Mutating a nanobody against an AbiEi antitoxin domain protein

The target is a bacterial AbiEi antitoxin C-terminal domain-containing protein, and the sequence used here may be just one domain of it. The site consists mostly of loops, with some helix and strand, and mixes lysines and arginines with hydrophobic side chains.

Target sequence: MNNKEKIRISNIEKTIIDCLTYPRYCGGITEIAKGIWIVKDKLDYKTLLNYVNRQNKNVVAKRLGYLLELLNIGDSNIILGLKKYVRDRYDLFDPTLSVKRIDRNSWRLIDNVGQKQIKNIIRF

The binder is a 123-residue nanobody (VHH) that starts as: QVQLQESGGGLVQAGGSLRLSCTASGRTSSIKMMGWFRQAPGKDREFVAAIAWDGYLTDNAGSVKGRFTISRDNAKNTVYLQMNSLKPEDTAVYYCAANLTYDYGDPDFYDYWGQGTQVTVSS

Folding the sequences together gives this model.
């Protein structure tokens, strides 16, 4: 791979992880999900998981895992790796939105966005 | 541009109660979440309780659930932590924190911090 190709791949994965860490800088979870969907065929899931592990924040791993499942992308290796971050405490799915919707899930996230809004990104 | 001032700490016997207060000043209209954290000597800062400024969410750490209650008075820009059935392991410096988003469990996400107030629970 040339340097430009490597830089683009690393920048895509790191950008996703940074956005999941601070969703307010990226327009919230729905906009991040749209970004993931647009680049889904270019994602290196091993690299994504490596960035999650380096940052080592439970909520980031959980947001990514739930999004991958809702978008029906990723593989069993990244899902298993992200599930290791699930503990007893709940975290918020989209910190830019009020918690008027309280839908808890197996990722120990409070889904204040709604599954339909994310799944509708998958346009068939 | 937000300042936080804690009060209400002190020395109390096990089984007793304390009420902590945290008053926000400055540009308080942007606050979304207020929380309490604590740090015992030699330990990491840990989550205690949080309340959304719009009132839709409160949450407590498992270790204080049923004993501590977080509440707010938005007219006074103040949050309270009512601490009942206190135990020696509750001894710590208690910090108030404010966040411009609704994230609440990780101290790294809070934008503003108070100076802390000491709570000491004797056996």
């Amino acid at each position: 791979m040339n340097n430009k190709e490597k830089i683009r791949i690393s920048n895509i994965e790191k950008t996703i992880i940074d956005c999941l860490t601070y969703p307010r800088y990226c327009g919230g979870i729905t906009e991040i999900a749209k970004g993931i969907w647009i680049v889904k065929d270019k994602l290196d899931y091993k690299t994504l998981l490596n960035y999650v592990n380096r940052q080592n924040k439970n909520v980031v791993a959980k947001r990514l895992g739930y999004l991958l499942e809702l978008l029906n992308i990723g593989d069993s290796n990244i899902i298993l790796g992200l599930k290791k971050y699930v503990r007893d405490r709940y975290d918020l799915f989209d910190p830019t939105l009020s918690v008027k919707r309280i839908d808890r899930n197996s990722w120990r996230l409070i889904d204040n966005v709604g599954q339909k809004q994310i799944k509708n990104i998958i346009r068939f | 541009q937000v300042q936080l001032q804690e009060s209400g700490g002190g020395l109390v016997q096990a089984g007793g109660s304390l009420r902590l207060s945290c008053t926000a000043s400055g540009r308080t209209s942007s606050i979304k979440m207020m929380g309490w954290f604590r740090q015992a000597p030699g330990k990491d800062r840990e989550f205690v309780a949080a309340i959304a400024w719009d009132g839709y969410l409160t949450d407590n750490a498992g270790s204080v659930k049923g004993r501590f209650t977080i509440s707010r008075d938005n007219a006074k820009n103040t949050v309270y932590l009512q601490m009942n059935s206190l135990k020696p392991e509750d001894t710590a410096v208690y910090y108030c924190a404010a966040n411009l988003t609704y994230d609440y469990g990780d101290p790294d996400f809070y934008d503003y911090w108070g100076q802390g107030t000491q709570v000491t629970v004797s056996s």

All structures and binding effects described here are predicted by computation, not measured in a laboratory. Residues are numbered sequentially along each chain, with no antibody numbering scheme.

In the starting model, the nanobody binds through its CDR2 and CDR3 loops. In CDR2, Asp54, Tyr56 and Leu57 meet the target stretch from Ser98 to Lys100. In CDR3, Thr101, Tyr102 and Asp103 gather around target Pro95, Tyr104 and Gly105 reach target Tyr90 and Arg89, and Phe109 lies against a patch that includes target Tyr22 and Val59. CDR3 aspartates pair with target Arg24, Lys57 and Arg63. Each candidate is built from the best design so far, called the parent sequence, and is compared with it.

Grafting Asp108→Gly onto the parent sequence is predicted to loosen its grip on the target greatly. In CDR3, Asp108 forms a salt bridge with target Lys57, and with glycine there the binder cannot be placed with confidence. Glycine removes the charge and makes the backbone more flexible, and either change could be responsible. Asp108 stays.

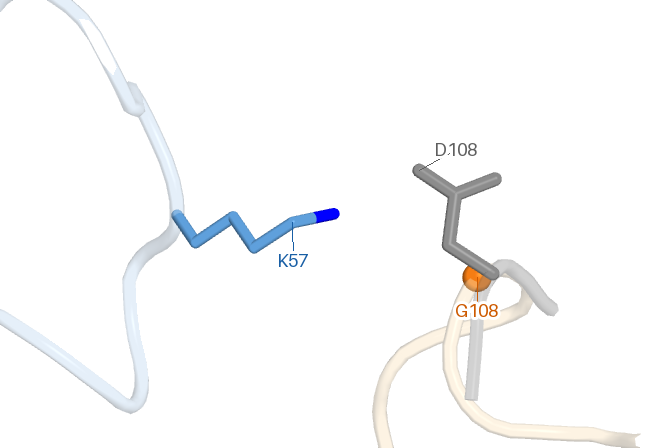
Asp108→Gly beside target Lys57, with the old side chain in gray, the new residue in orange and the target in blue. Here and below, any dashes link polar atoms that lie close in one sampled model; some don't hold up in repeat predictions, and the text doesn't count them.

Carrying Leu100→Val, the binder is predicted to be about unchanged in binding relative to the parent sequence. Leucine at this CDR3 position only grazes target Arg24, as does the smaller valine, so there is probably little to gain or lose. The mutation is not carried forward.

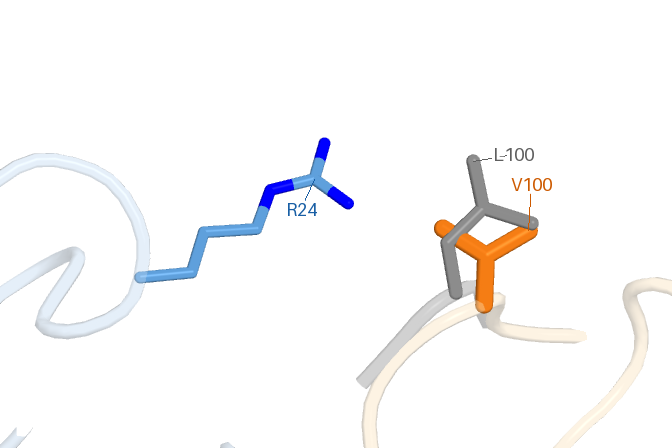
Leu100→Val beside target Arg24.

Applied to the parent sequence, Tyr104→Trp/Phe109→Tyr is computed to favor binding. Tyr104 makes a hydrogen bond to the backbone of target Tyr90, whereas the larger tryptophan rests against target Leu92. At position 109, tyrosine keeps phenylalanine's contacts with target Thr21, Tyr22 and Val59, loses that with Lys57, and adds a hydrogen bond to the Thr21 backbone. Both the hydrophobic burial and the new hydroxyl may help, but this candidate cannot separate them. The pair joins the parent sequence.

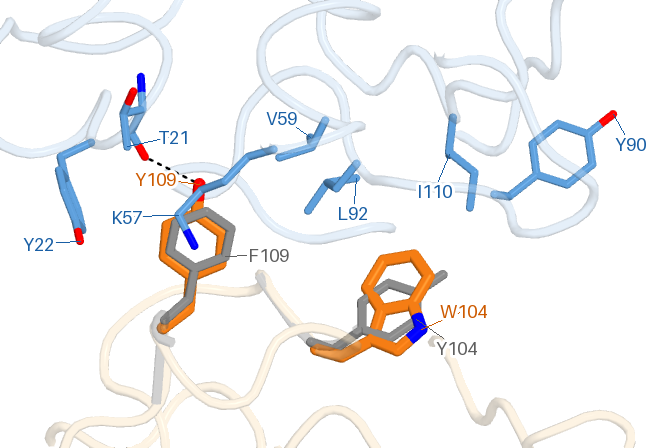
Tyr104→Trp/Phe109→Tyr among target Thr21, Tyr22, Val59, Tyr90 and Leu92.

Given Leu100→Phe/Asp106→Thr, the candidate is expected to fall far short of the parent sequence in binding. Leu100 hardly reaches target Arg24, but Asp106 forms a salt bridge with target Lys57 that neutral threonine cannot make. No reliable bound arrangement emerges. The lost charge is a plausible cause, although a bulky ring at position 100 could also disturb CDR3. Neither mutation is kept.

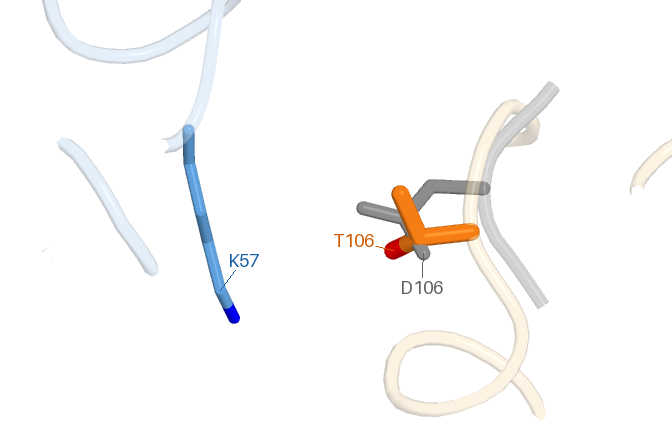
Asp106→Thr beside target Lys57.

Introducing Tyr109→Gln/Asp111→Tyr into the parent sequence sharply weakens its modelled hold on the target. The pair removes both the ring that lies against target Thr21, Tyr22 and Val59 and the carboxylate that pairs with target Arg24. The binder's placement becomes uncertain, and either loss might account for that. The parent sequence stands.

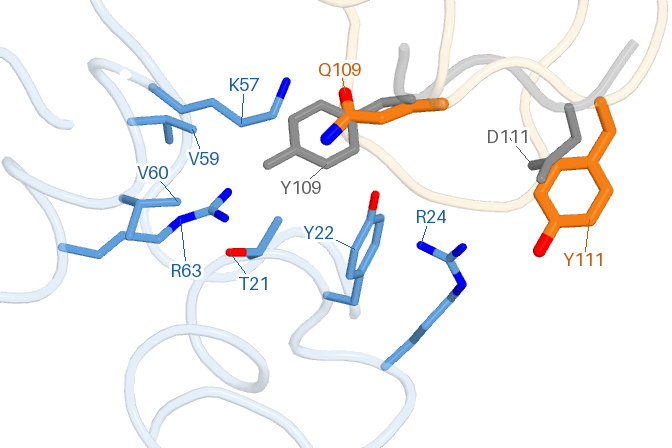
Tyr109→Gln/Asp111→Tyr near target Thr21, Tyr22, Arg24 and Val59.

With Asp106→Glu, the binder is predicted to be severely impaired in binding compared with the parent sequence. Glutamate keeps the negative charge that Asp106 offers target Lys57, yet the model finds no convincing complex. The side chain is longer by only a methylene group, which suggests that this position depends on reach or loop geometry and that charge alone is not enough. Aspartate is retained.

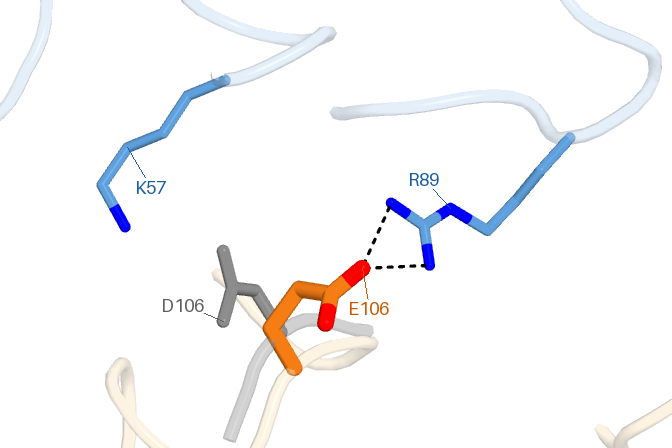
Asp106→Glu with target Lys57 and Arg89.

Made in the parent sequence, Leu57→His is predicted to strengthen binding. This CDR2 residue sits against target Val99 both before and after, so the contacts do not explain the gain. A flat, more polar ring may simply suit the surroundings better. His57 is carried forward.

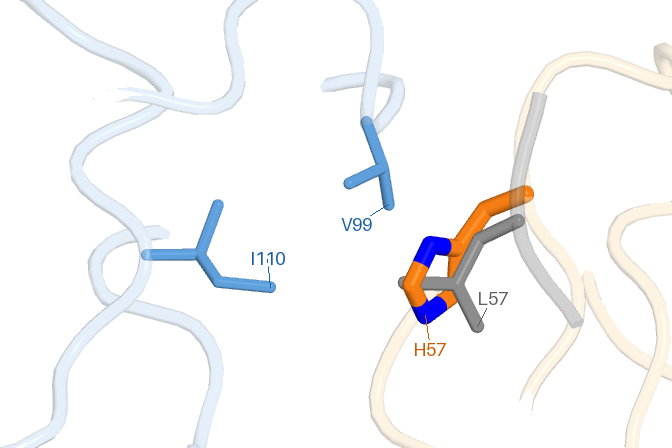
Leu57→His with target Val99 and Ile110.

Given Tyr109→Met/Asp111→Phe, the candidate is expected to bind far less well than the parent sequence. Methionine is hydrophobic, but it lacks the ring that meets target Tyr22 and Val59 and the hydroxyl suited to the Thr21 backbone. Phenylalanine cannot replace the salt bridge to target Arg24. The candidate has no dependable fit, and since both positions again change together, neither can be singled out. Both mutations are dropped.

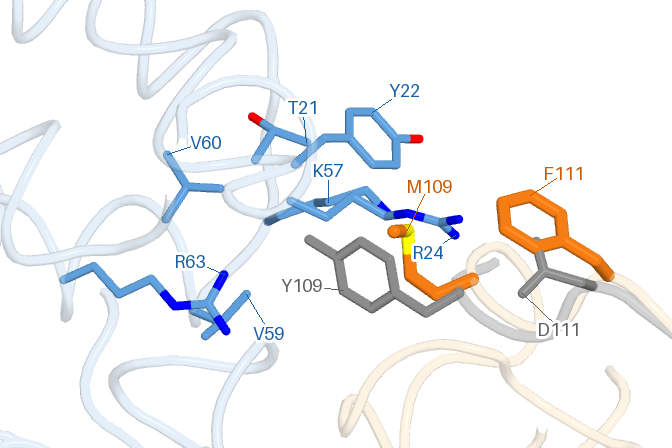
Tyr109→Met/Asp111→Phe overlaid on the parent's pose, near target Thr21, Tyr22, Arg24 and Val59.

Grafting Tyr109→Trp alone onto the parent sequence greatly loosens its predicted grip. Tyrosine combines packing against target Tyr22 and Val59 with a hydrogen bond to the Thr21 backbone, while tryptophan leaves the binding mode unresolved. Being aromatic appears insufficient here: the fused rings may be too large for a spot that accepts phenylalanine and tyrosine. Tyr109 stays.

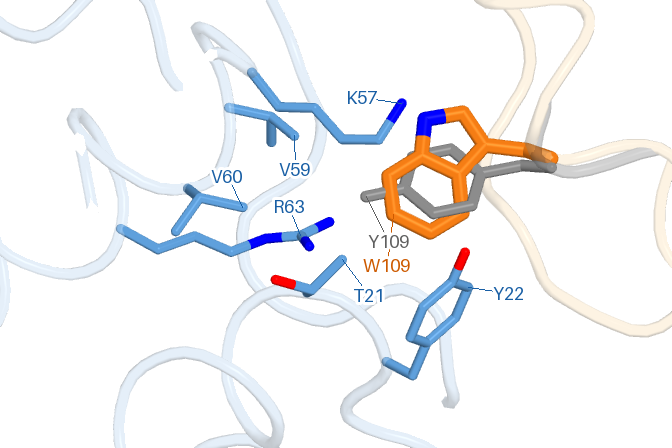
Tyr109→Trp overlaid on the parent's pose, near target Thr21, Tyr22, Lys57 and Val59.

Carrying His57→Pro/Trp104→Tyr, the binder is computed to bind much more weakly than the parent sequence. Proline gives up the contact with target Val99 and finds no lasting replacement. Tyrosine at position 104 regains its hydrogen bond to the target Tyr90 backbone but forfeits tryptophan's packing, which in this parent covers target Leu92 and Ile110. Lost packing in either loop could matter, as could proline's constraint on the CDR2 backbone. The pair is set aside.

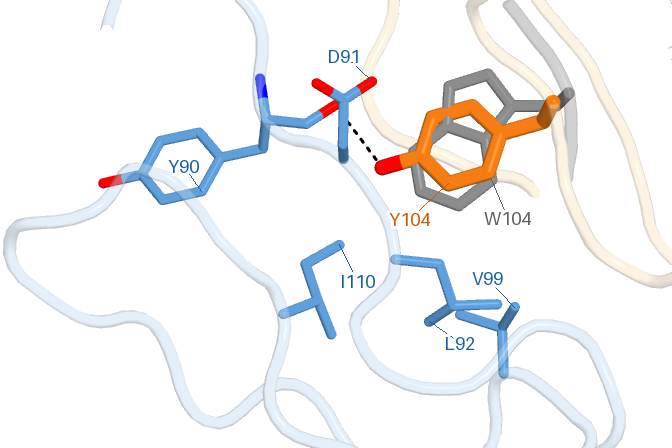
Trp104→Tyr among target Tyr90, Asp91, Leu92 and Ile110.

Applied to the parent sequence, Tyr102→Val is predicted to disfavor binding strongly. Tyr102 lies along target Pro95, Thr96, Leu97 and Ser98, and its backbone hydrogen-bonds to that of Pro95. Valine could in principle keep a backbone bond, but the candidate cannot be positioned reliably. The broad ring probably supplies the packing that holds the two backbones together, and it is retained.

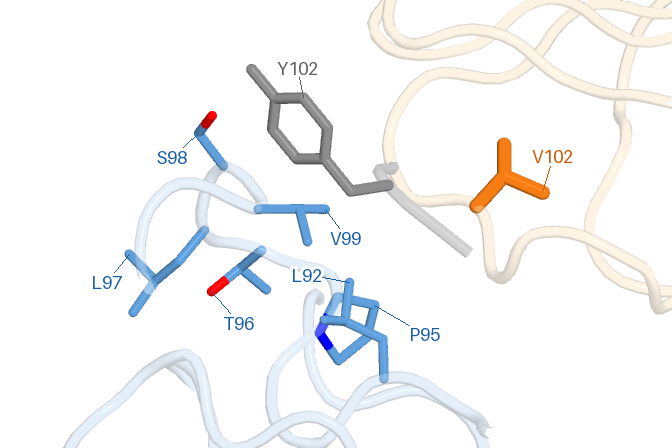
Tyr102→Val overlaid on the parent's pose, beside target Pro95, Thr96, Leu97 and Ser98.

Given Gly105→Trp, the candidate is expected to surpass the parent sequence in binding the target. Gly105, whose backbone bonds to target Arg89 in the starting model, by now only brushes it. Tryptophan rests against target Arg89 and Asp91 and makes hydrogen bonds to Asp91 and the Tyr90 backbone. Elsewhere, binder Trp104 gains contact with target Asp91, and binder Tyr109 with target Lys57. The indole seems to fill unused space and may help seat the rest of CDR3. Trp105 enters the parent sequence.

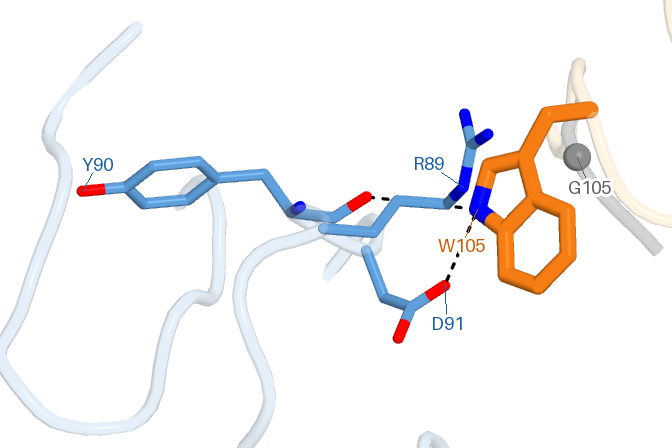
Gly105→Trp with target Arg89, Tyr90 and Asp91.

Placing Asp103→His in the parent sequence is predicted to weaken its hold drastically. Asp103 forms a salt bridge with target Arg63 and touches target Pro95. Histidine is larger and mostly neutral, so it is probably a poor partner for arginine here, and no trustworthy complex results. Asp103 is kept.

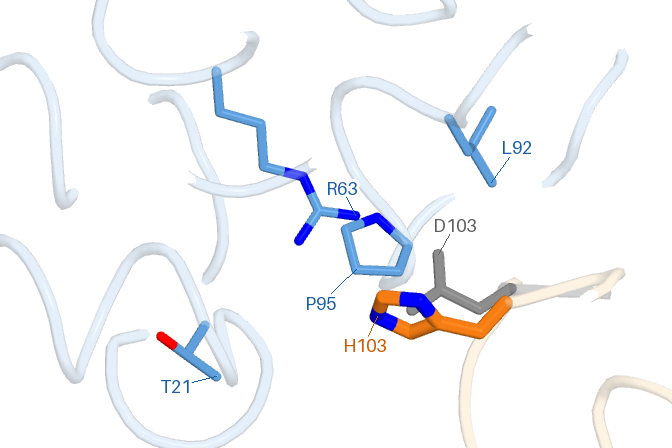
Asp103→His overlaid on the parent's pose, near target Arg63 and Pro95.

Bearing Thr101→Val, the binder is heavily impaired in modelled binding relative to the parent sequence. Thr101 nestles against target Arg24 and Pro95. Valine has nearly the same shape, yet it leaves the binder's position in doubt, which those contacts do not explain. The threonine hydroxyl may support the loop's conformation or its solvation. Threonine stays.

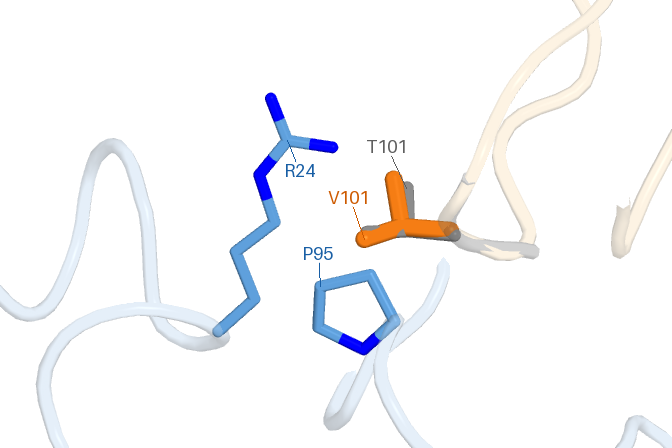
Thr101→Val overlaid on the parent's pose, beside target Arg24 and Pro95.

Introduced into the parent sequence, Tyr56→Arg is computed to disfavor binding by a wide margin. Tyr56 lies against target Lys100, whereas arginine makes no persistent contact, and the hydrogen bond from binder Asp54 to target Ser98 also disappears. Repulsion between arginine and lysine may push this part of CDR2 away. The mutation is discarded.

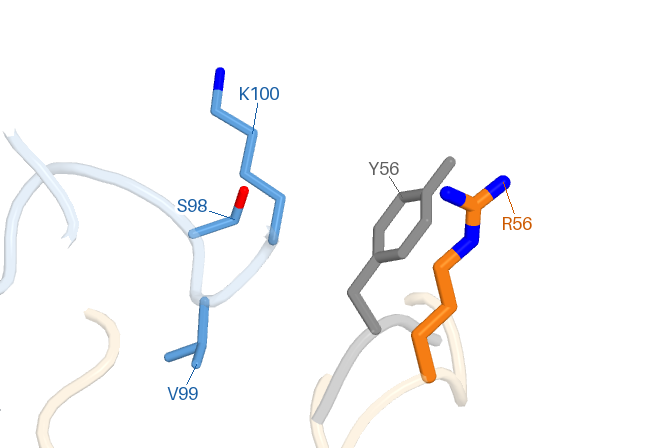
Tyr56→Arg with target Ser98, Val99 and Lys100.

The best design overall carries Leu57→His/Tyr104→Trp/Gly105→Trp/Phe109→Tyr. It is predicted to bind far better than the starting nanobody, and its interface is modelled with confidence.

Final sequence: QVQLQESGGGLVQAGGSLRLSCTASGRTSSIKMMGWFRQAPGKDREFVAAIAWDGYHTDNAGSVKGRFTISRDNAKNTVYLQMNSLKPEDTAVYYCAANLTYDWWDPDYYDYWGQGTQVTVSS

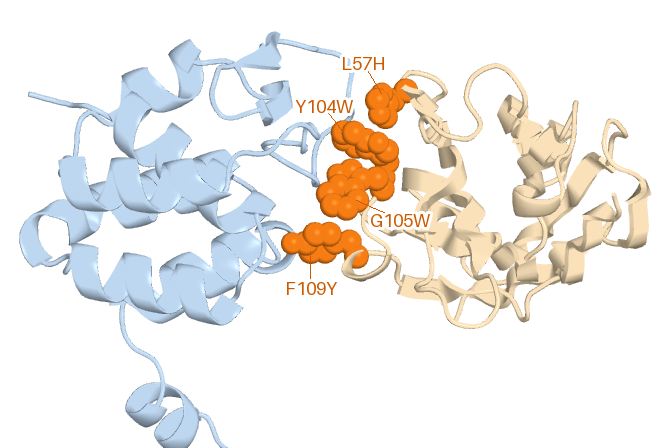
The whole final complex, with the target in pale blue, the binder in pale orange and the side chains that differ from the start as orange spheres.

Against this target, the predictions favor a CDR3 that combines short acidic side chains with aromatic rings. Binder Asp103 pairs with target Arg63, Asp106 and Asp108 with target Lys57, and Asp111 with target Arg24, although Asp111 is never mutated alone. Binder Thr101 and Tyr102 fit around target Pro95, tryptophans at 104 and 105 cover target Arg89 to Leu92, and tyrosine at 109 offers both packing and a hydrogen bond near target Thr21. In CDR2, the preference is for tyrosine at 56 against target Lys100 and histidine at 57 against target Val99, with Asp54 bonding to target Ser98.

The predictions argue against removing the CDR3 negative charges, shrinking Tyr102, enlarging Tyr109 or setting a positive charge beside target Lys100. Even conservative mutations such as Asp106→Glu and Thr101→Val can be costly. The models instead favor keeping the salt bridges intact while adding packing and hydrogen bonds where the binder leaves nearby target surface uncovered, as at position 105.